User: The target is the YTH domain of human YTHDF2, which recognizes methylated adenosine in RNA. The site spans a helix and nearby loops and strands.

Target sequence: GRVFIIKSYSEDDIHRSIKYNIWCSTEHGNKRLDAAYRSMNGKGPVYLLFSVNGSGHFCGVAEMKSAVDYNTCAGVWSQDKWKGRFDVRWIFVKDVPNSQLRHIRLENNENKPVTNSRDTQEVPLEKAKQVLKII

Starting antibody Fv: VH: QVQLVQSGAEVKKPGASVKVSCKASGYDFTDSSIHWVRQAPGQGLEWIGYIGGLYGRAYYNQKFKNRVTMTRDTSTSTAYMELSRLRSEDTAVYYCARLVKVHPLGEKDDDIWGQGTTLTVSS VL: DIQMTQSPSSLSASVGDRVTITCKASQSTEGRGIDRLNWYQQKPGKAPKLLIYAASSLESGVPSRFSGSGSGTDFTLTISPVQAEDFATYYCQQMYGAYSTFGAGTKLELK

Co-folded model of the target and the binder:
Amino acid sequence: GRVFIIKSYSEDDIHRSIKYNIWCSTEHGNKRLDAAYRSMNGKGPVYLLFSVNGSGHFCGVAEMKSAVDYNTCAGVWSQDKWKGRFDVRWIFVKDVPNSQLRHIRLENNENKPVTNSRDTQEVPLEKAKQVLKII
Amino acid sequence: QVQLVQSGAEVKKPGASVKVSCKASGYDFTDSSIHWVRQAPGQGLEWIGYIGGLYGRAYYNQKFKNRVTMTRDTSTSTAYMELSRLRSEDTAVYYCARLVKVHPLGEKDDDIWGQGTTLTVSS
Amino acid sequence: DIQMTQSPSSLSASVGDRVTITCKASQSTEGRGIDRLNWYQQKPGKAPKLLIYAASSLESGVPSRFSGSGSGTDFTLTISPVQAEDFATYYCQQMYGAYSTFGAGTKLELK
Repeated sequence: GRVFIIKSYSEDDIHRSIKYNIWCSTEHGNKRLDAAYRSMNGKGPVYLLFSVNGSGHFCGVAEMKSAVDYNTCAGVWSQDKWKGRFDVRWIFVKDVPNSQLRHIRLENNENKPVTNSRDTQEVPLEKAKQVLKII
Repeated sequence: QVQLVQSGAEVKKPGASVKVSCKASGYDFTDSSIHWVRQAPGQGLEWIGYIGGLYGRAYYNQKFKNRVTMTRDTSTSTAYMELSRLRSEDTAVYYCARLVKVHPLGEKDDDIWGQGTTLTVSS
Repeated sequence: DIQMTQSPSSLSASVGDRVTITCKASQSTEGRGIDRLNWYQQKPGKAPKLLIYAASSLESGVPSRFSGSGSGTDFTLTISPVQAEDFATYYCQQMYGAYSTFGAGTKLELK
């Protein structure tokens, strides 16, 4: 399968994702994840590794369970820029300090630590296995 | 129905510590963060920090980082803020609040403030 | 950390006037398409009362004479027409990321 880093602005967004099994990224992020989901064509999972910006921790793993629905806003008050959401299934919630993951570096991101990723950074498969073993 | 009820007024001497409580009711305590904000007499609002709902991790304004500790007890739905090494400048009203947040994944959190706790630090 | 510069520090107005209060952030308050900028009203001895959230959204129960505008770093609260109960202190607040900052406040006084 394919594995991506998801960055959230708050723990509250993560909690609501767990509660409702949905997520929404930026326009660019949604397009990237949608392409990845469709490319799998039902033949393997797309996993999402969540971290809250500024927390110094990763907080869990979910599977992307649908393509992006670009016609739906995620909240009750939509902004023109805030469109698209998709279904997820949370696999587990776990508080993992960046210090346990900082040694894993991403060749597709200038060999930077996985802990320095921007939202929707893809994690190469071999590195993803290392991250998931720790998480 | 949603309420934040704070502990009563405190009078302390310089160098002491104070611990203010904030009891939440009317919602699932772990669904939202609790923020702490203070206001010195005749002054503006000053954000101190917050404690997260899901993991209970605290995030502090750098100004207070070395003197403040935020904790919570989920079994009593109560958040706490402890401020140590008090100075006269810490005299203020201290509020806890569930601040408004627009969630891209759901409804907005309502803005709810406690009644305030007056702290007087005097020799 | 995002600094908030609020102006003016005080102003005088008569009932019926249109007033504007500005708030400038040292860096963008926008996250995932939402400007994370709120406006509060505070009267002496009371907790702050939310007026506007997400830069321009009116809180339930707040009169439509209050409006917010702006995006990114530059924001404005407008009160039109000013009513007798509007004489108070107003604060902007950013909530971008894990940290929050209030502006210094604007005291609106009866002329």

How are its mutants judged?

Expert: Each is compared with the parent, the best design so far. All structures and changes in binding are predictions, not measurements. HC and LC mark the antibody's heavy and light chains, unmarked residues are the target's, and numbering is sequential along each chain.

User: What happens with phenylalanine in place of HC Tyr55 and tyrosine in place of LC Gly31?

Expert: This is a large predicted gain, and the mutant becomes the parent. HC Phe55 gives up a hydrogen bond to the Cys59 backbone but still lies against Glu11, Cys59, Val93 and Asp95. LC Tyr31 rests on Tyr9, which glycine only grazed. That added aromatic contact may help, though neither replacement is tested alone.

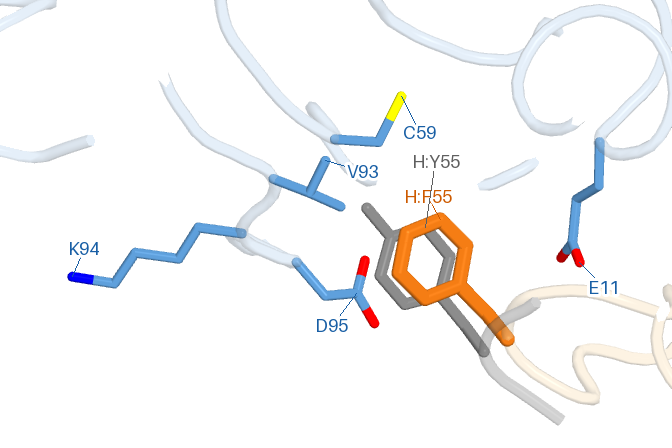
Phenylalanine in place of HC Tyr55 near Glu11, Cys59 and Val93, with the old side chain gray, the new orange and target residues blue. Dashes in these pictures mark polar contacts in a single prediction; the description keeps to bonds found in a majority of the models.

User: And serine in place of HC His103, with asparagine in place of LC Arg32?

Expert: Predicted affinity is about the same, so the parent stays. HC Ser103 loses contact with Asp12 but hydrogen-bonds to Asp13 as well as Arg16. LC Asn32 gives up a salt bridge to Asp13 and meets Trp82. These exchanges may balance out.

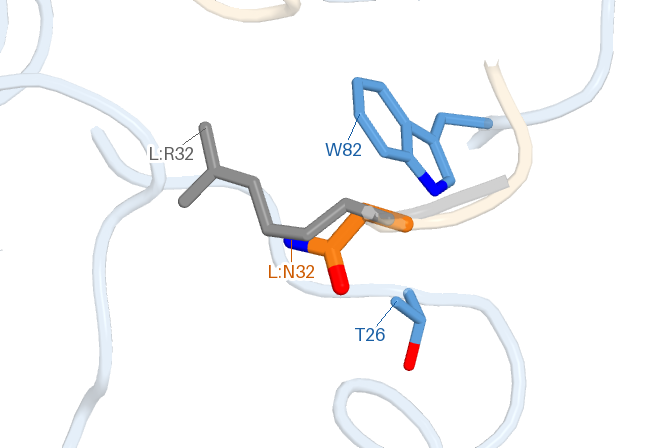
Asparagine in place of LC Arg32 near Thr26 and Trp82, with the old binder laid onto the new pose.

User: What about histidine in place of HC Phe55 and aspartate in place of HC Gly106?

Expert: This mutant is far less likely to bind, by the model. It cannot be placed reliably, so no new contacts explain why. Histidine may be too polar for the patch around Cys59 and Val93, or aspartate may fit poorly beside Ala74 and Gly75.

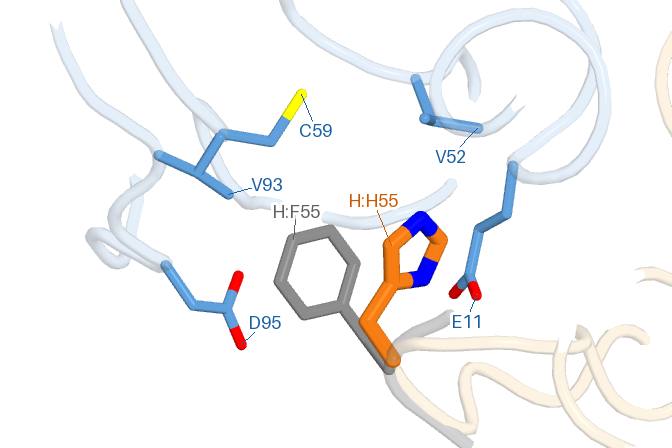
Histidine in place of HC Phe55, laid onto the parent's pose near Cys59, Val93 and Asp95.

User: What does threonine in place of LC Ser57 do?

Expert: Expected affinity hardly moves, and the parent is retained. Serine brushes Gln79 and threonine brushes Trp77, suggesting a peripheral position where an extra methyl matters little.

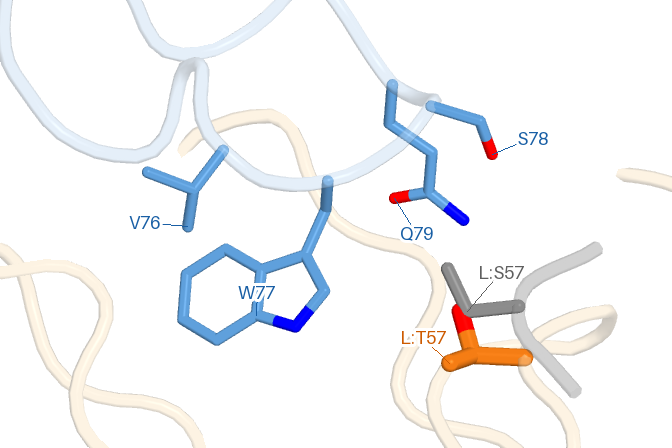
Threonine in place of LC Ser57 near Trp77 and Gln79.

User: How about tyrosine in place of HC Phe55 and lysine in place of LC Arg32?

Expert: Binding is predicted to stay level, and neither is kept. HC Tyr55 restores the Cys59 hydrogen bond, while LC Lys32 loses the Asp13 salt bridge but still bonds to the Cys24 backbone. Either ring seems acceptable at HC 55, hinting that LC Tyr31 matters more in the earlier gain.

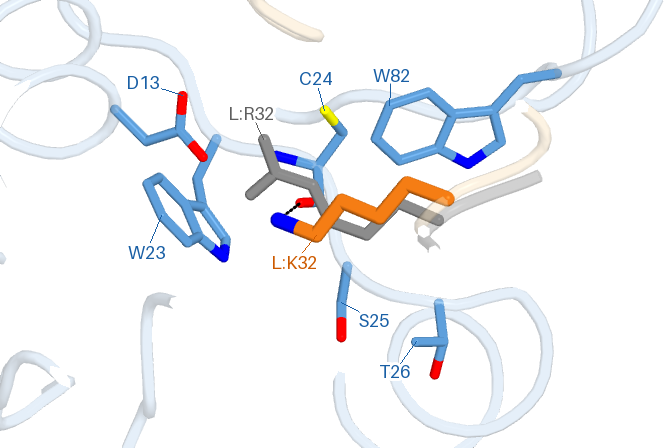
Lysine in place of LC Arg32 near Asp13, Cys24 and Trp82.

User: And valine in place of LC Arg32?

Expert: Predicted affinity is essentially unchanged, leaving the parent as it is. Valine forfeits the bonds to Asp13 and Cys24 and leans on Trp82 instead. The arginine's charge therefore looks dispensable.

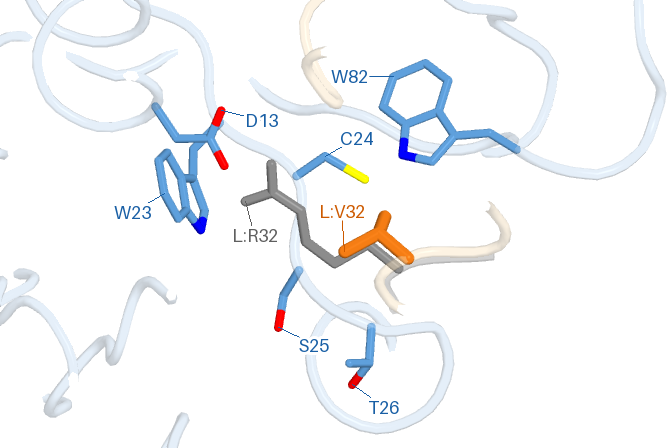
Valine in place of LC Arg32 near Asp13, Trp23 and Trp82.

User: What comes of phenylalanine in place of LC Ala98?

Expert: It is predicted to improve binding and is carried forward. Alanine made a backbone hydrogen bond with Tyr9, whereas the ring spreads across Val52, Asn53, Gly54 and Ser55. HC Arg57 and HC Tyr59 lose contacts with that stretch, so phenylalanine plausibly covers it more effectively.

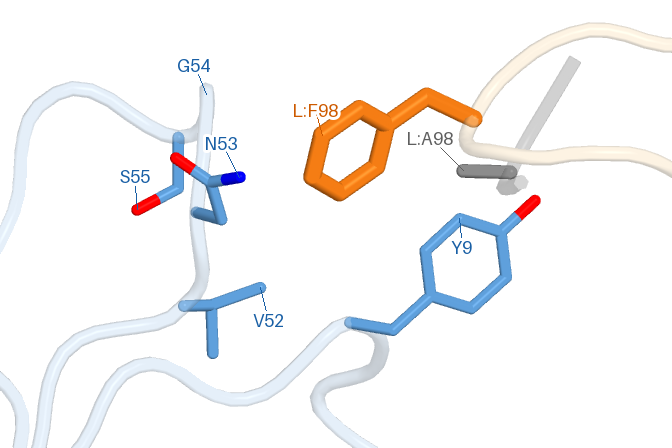
Phenylalanine in place of LC Ala98 near Tyr9, Val52 and Ser55, with the old binder laid onto the new pose.

User: What about tyrosine in place of HC Lys108?

Expert: The result is a large predicted loss. Lysine had no lasting target contact and tyrosine reaches Trp77, but HC Lys101 loses its salt bridge to Asp12 and HC Val102 leaves Trp82. The replacement may unsettle the rest of the HC CDR3 loop, costing more than one new contact repays.

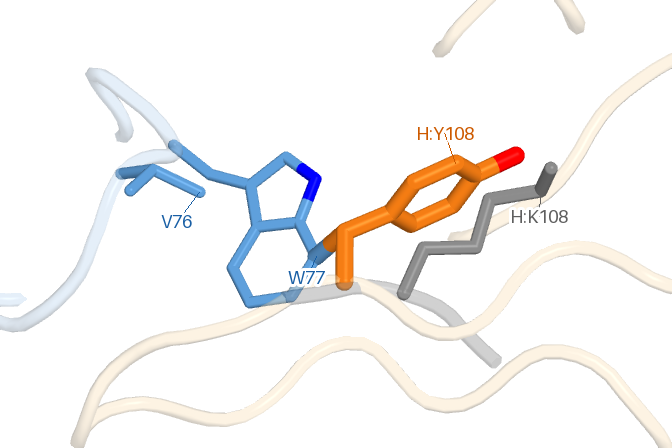
Tyrosine in place of HC Lys108 near Val76 and Trp77.

User: And threonine in place of HC Gly53, together with tyrosine in place of HC Lys108?

Expert: Predicted affinity is far lower. Neither original residue held the target steadily; now threonine only skims Glu11, and tyrosine finds no stable partner. HC Leu54 leaves Ile14 and Ile18, and the bridge from HC Lys101 to Asp12 disappears again. Since the tyrosine alone is a large predicted loss, threonine's own effect is unclear.

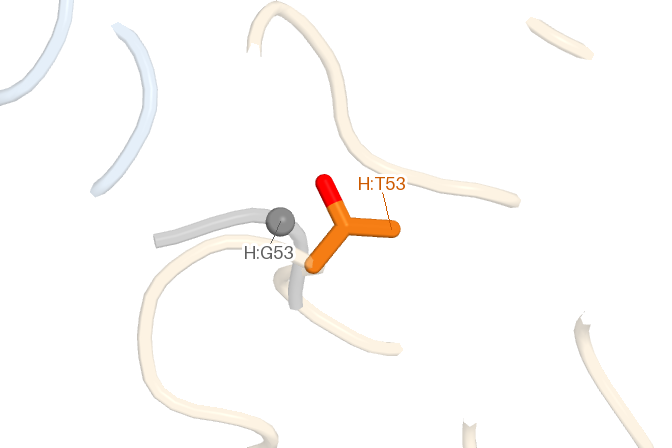
Threonine in place of HC Gly53, with no target residue close enough to draw.

User: How about glutamine in place of HC Lys101, also with tyrosine in place of HC Lys108?

Expert: The pair is expected to reduce affinity. Neutral glutamine loses lysine's salt bridge to Asp12 and its hydrogen bond to Ser10. HC Tyr108 meets Val76, while HC Pro104 loses its backbone bond to Gly75. All three mutants with this tyrosine fall behind, so glutamine cannot be singled out.

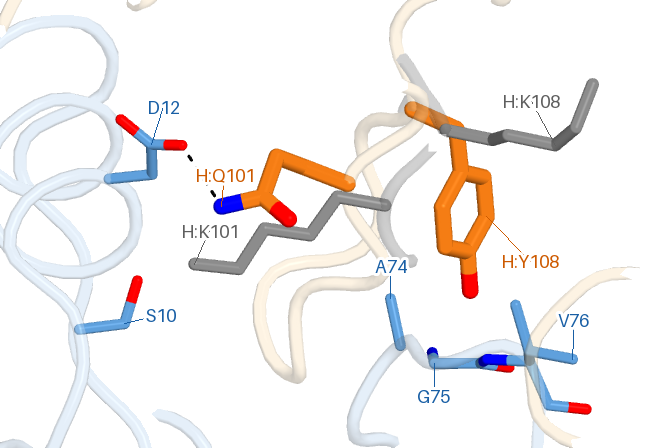
Glutamine in place of HC Lys101 and tyrosine in place of HC Lys108 near Ser10, Asp12 and Val76.

User: What happens with valine in place of HC Ser33 and lysine in place of HC Phe55?

Expert: They are predicted to impair binding severely. Valine sits more fully against Asp12 than serine did, but lysine keeps only Asp95 among the ring's partners, abandoning Glu11, Cys59, Val93 and Lys94. A flexible, charged side chain probably covers this partly hydrophobic patch poorly, though valine may share the blame.

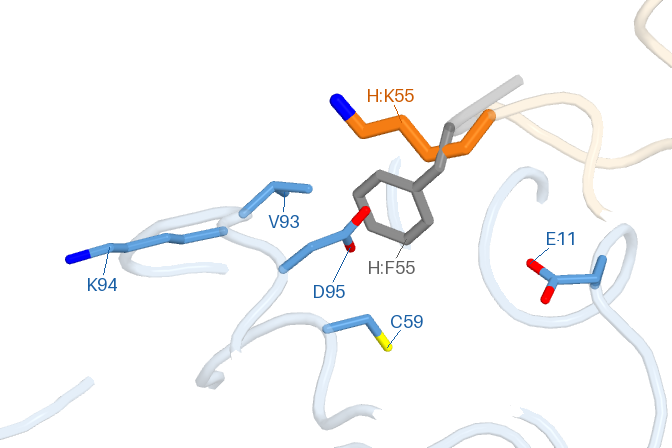
Lysine in place of HC Phe55 near Cys59, Val93 and Asp95.

User: And glutamate in place of HC Asp31, with isoleucine in place of HC Pro104?

Expert: The mutant is about as likely to bind, by the model, and is not adopted. Glutamate preserves the Lys19 salt bridge and reaches His15. Isoleucine retains proline's contacts with Asp13, Gly75 and Trp82. Each seems to do its predecessor's job.

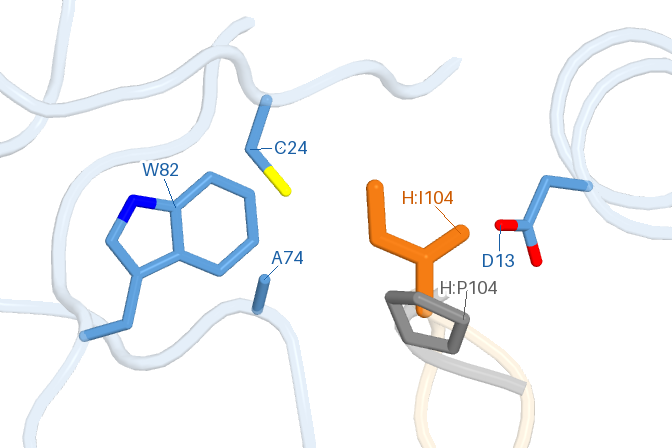
Isoleucine in place of HC Pro104 near Asp13 and Trp82.

User: What about leucine in place of HC Arg57 and methionine in place of LC Tyr96?

Expert: These are expected to reduce affinity sharply. Arginine formed salt bridges with Glu11 and Asp95 and a hydrogen bond with His57; leucine contacts only Glu11. Methionine lies against Tyr9 as tyrosine did. Losing the positive charge between two acids is the likelier cause, although the replacements are not separated.

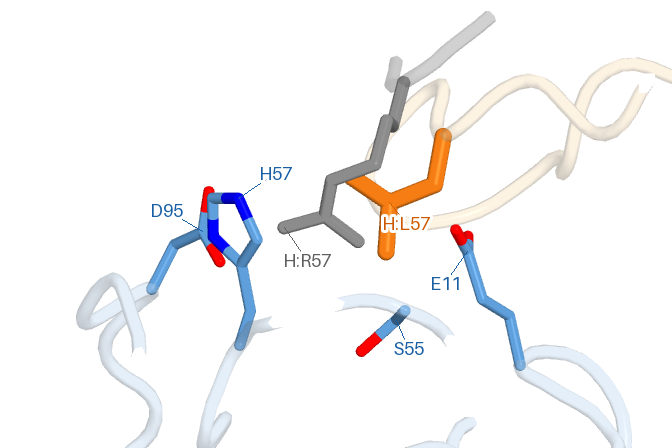
Leucine in place of HC Arg57 near Glu11, His57 and Asp95.

User: How about histidine in place of HC Ser32 and threonine in place of HC Gly53?

Expert: Predicted affinity is higher, and both join the parent. Where glycine made no steady contact, HC Thr53 hydrogen-bonds to Asp12, makes a backbone hydrogen bond with Glu11 and rests on His15. HC His32 just grazes Arg16. The contacts point to threonine, but it made none of these bonds when paired with HC Tyr108, so its fit may depend on its surroundings, including the histidine.

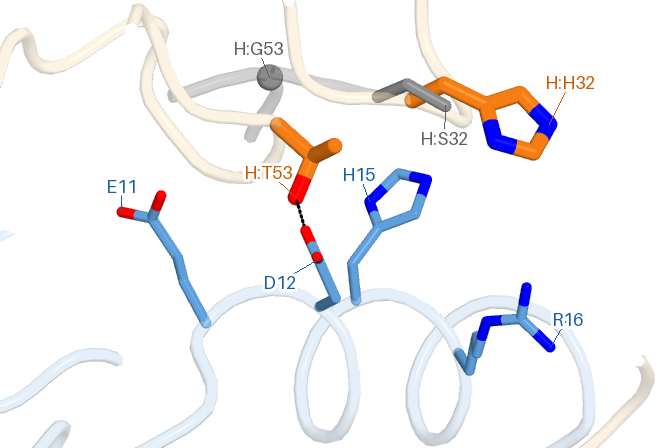
Threonine in place of HC Gly53 and histidine in place of HC Ser32 near Glu11, Asp12, His15 and Arg16.

User: What comes of isoleucine in place of HC Val102 and arginine in place of LC Ile34?

Expert: That is a predicted loss. Both original residues touched Trp77 and Trp82, and both new ones keep only Trp77. A new salt bridge from LC Glu30 to Lys81 apparently cannot compensate. Compact hydrophobic side chains may suit these tryptophans better.

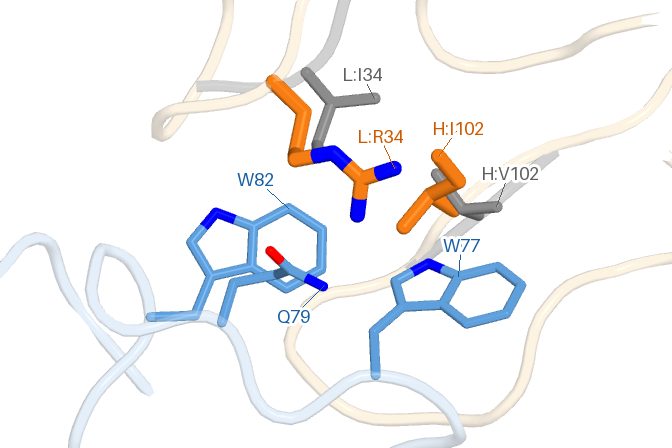
Arginine in place of LC Ile34 and isoleucine in place of HC Val102 near Trp77 and Trp82.

User: And isoleucine in place of HC Phe55, with aspartate in place of HC Val102?

Expert: By the model, this mutant is much less likely to bind. No trustworthy pose emerges, so any explanation is tentative. It removes the ring from Cys59 and Val93 and puts a charge where valine met two tryptophans; either could be costly.

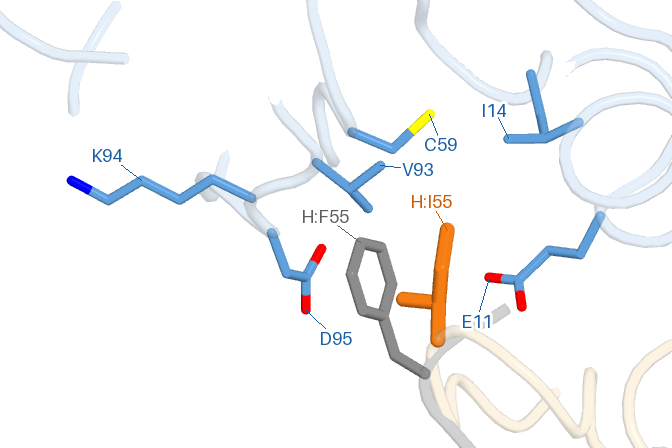
Isoleucine in place of HC Phe55 near Cys59, Val93 and Lys94.

User: Which design comes out best overall?

Expert: The one carrying HC His32, HC Thr53, HC Phe55, LC Tyr31 and LC Phe98. Its predicted affinity is far higher than the starting antibody's, with moderate confidence in the modelled interface.

Final sequence: VH: QVQLVQSGAEVKKPGASVKVSCKASGYDFTDHSIHWVRQAPGQGLEWIGYIGTLFGRAYYNQKFKNRVTMTRDTSTSTAYMELSRLRSEDTAVYYCARLVKVHPLGEKDDDIWGQGTTLTVSS VL: DIQMTQSPSSLSASVGDRVTITCKASQSTEYRGIDRLNWYQQKPGKAPKLLIYAASSLESGVPSRFSGSGSGTDFTLTISPVQAEDFATYYCQQMYGFYSTFGAGTKLELK

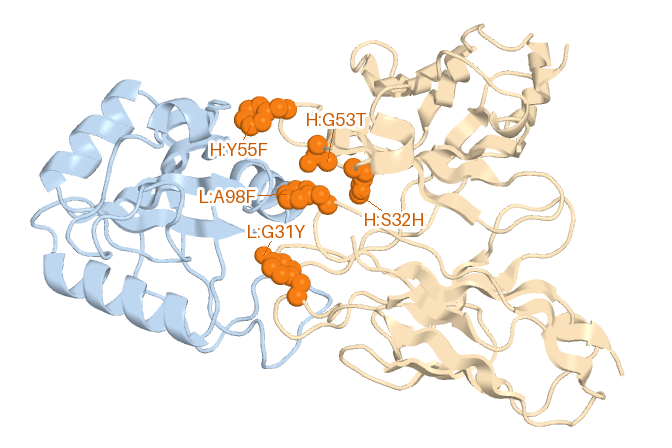
The final complex, with the target pale blue, the binder pale orange and side chains that differ from the start as orange spheres.

User: What does this target want from a binder?

Expert: The predictions favor positive charges facing its acids: HC Arg57 at Glu11 and Asp95, and HC Lys101 at Asp12. They favor phenylalanine or tyrosine at HC 55 over Cys59 and Val93, and aromatic rings at LC 31 against Tyr9 and at LC 98 along Val52 to Ser55. Small, polar HC Thr53, accompanied by HC His32, suits the helix, while hydrophobic HC Val102 and LC Ile34 suit Trp77 and Trp82. LC 32 and LC 57 tolerate the replacements tried.

The predictions argue against tyrosine at HC 108 and, from paired replacements only, against histidine, lysine or isoleucine at HC 55, removing the charge at HC 57 or HC 101, and adding charge at HC 102 or LC 34.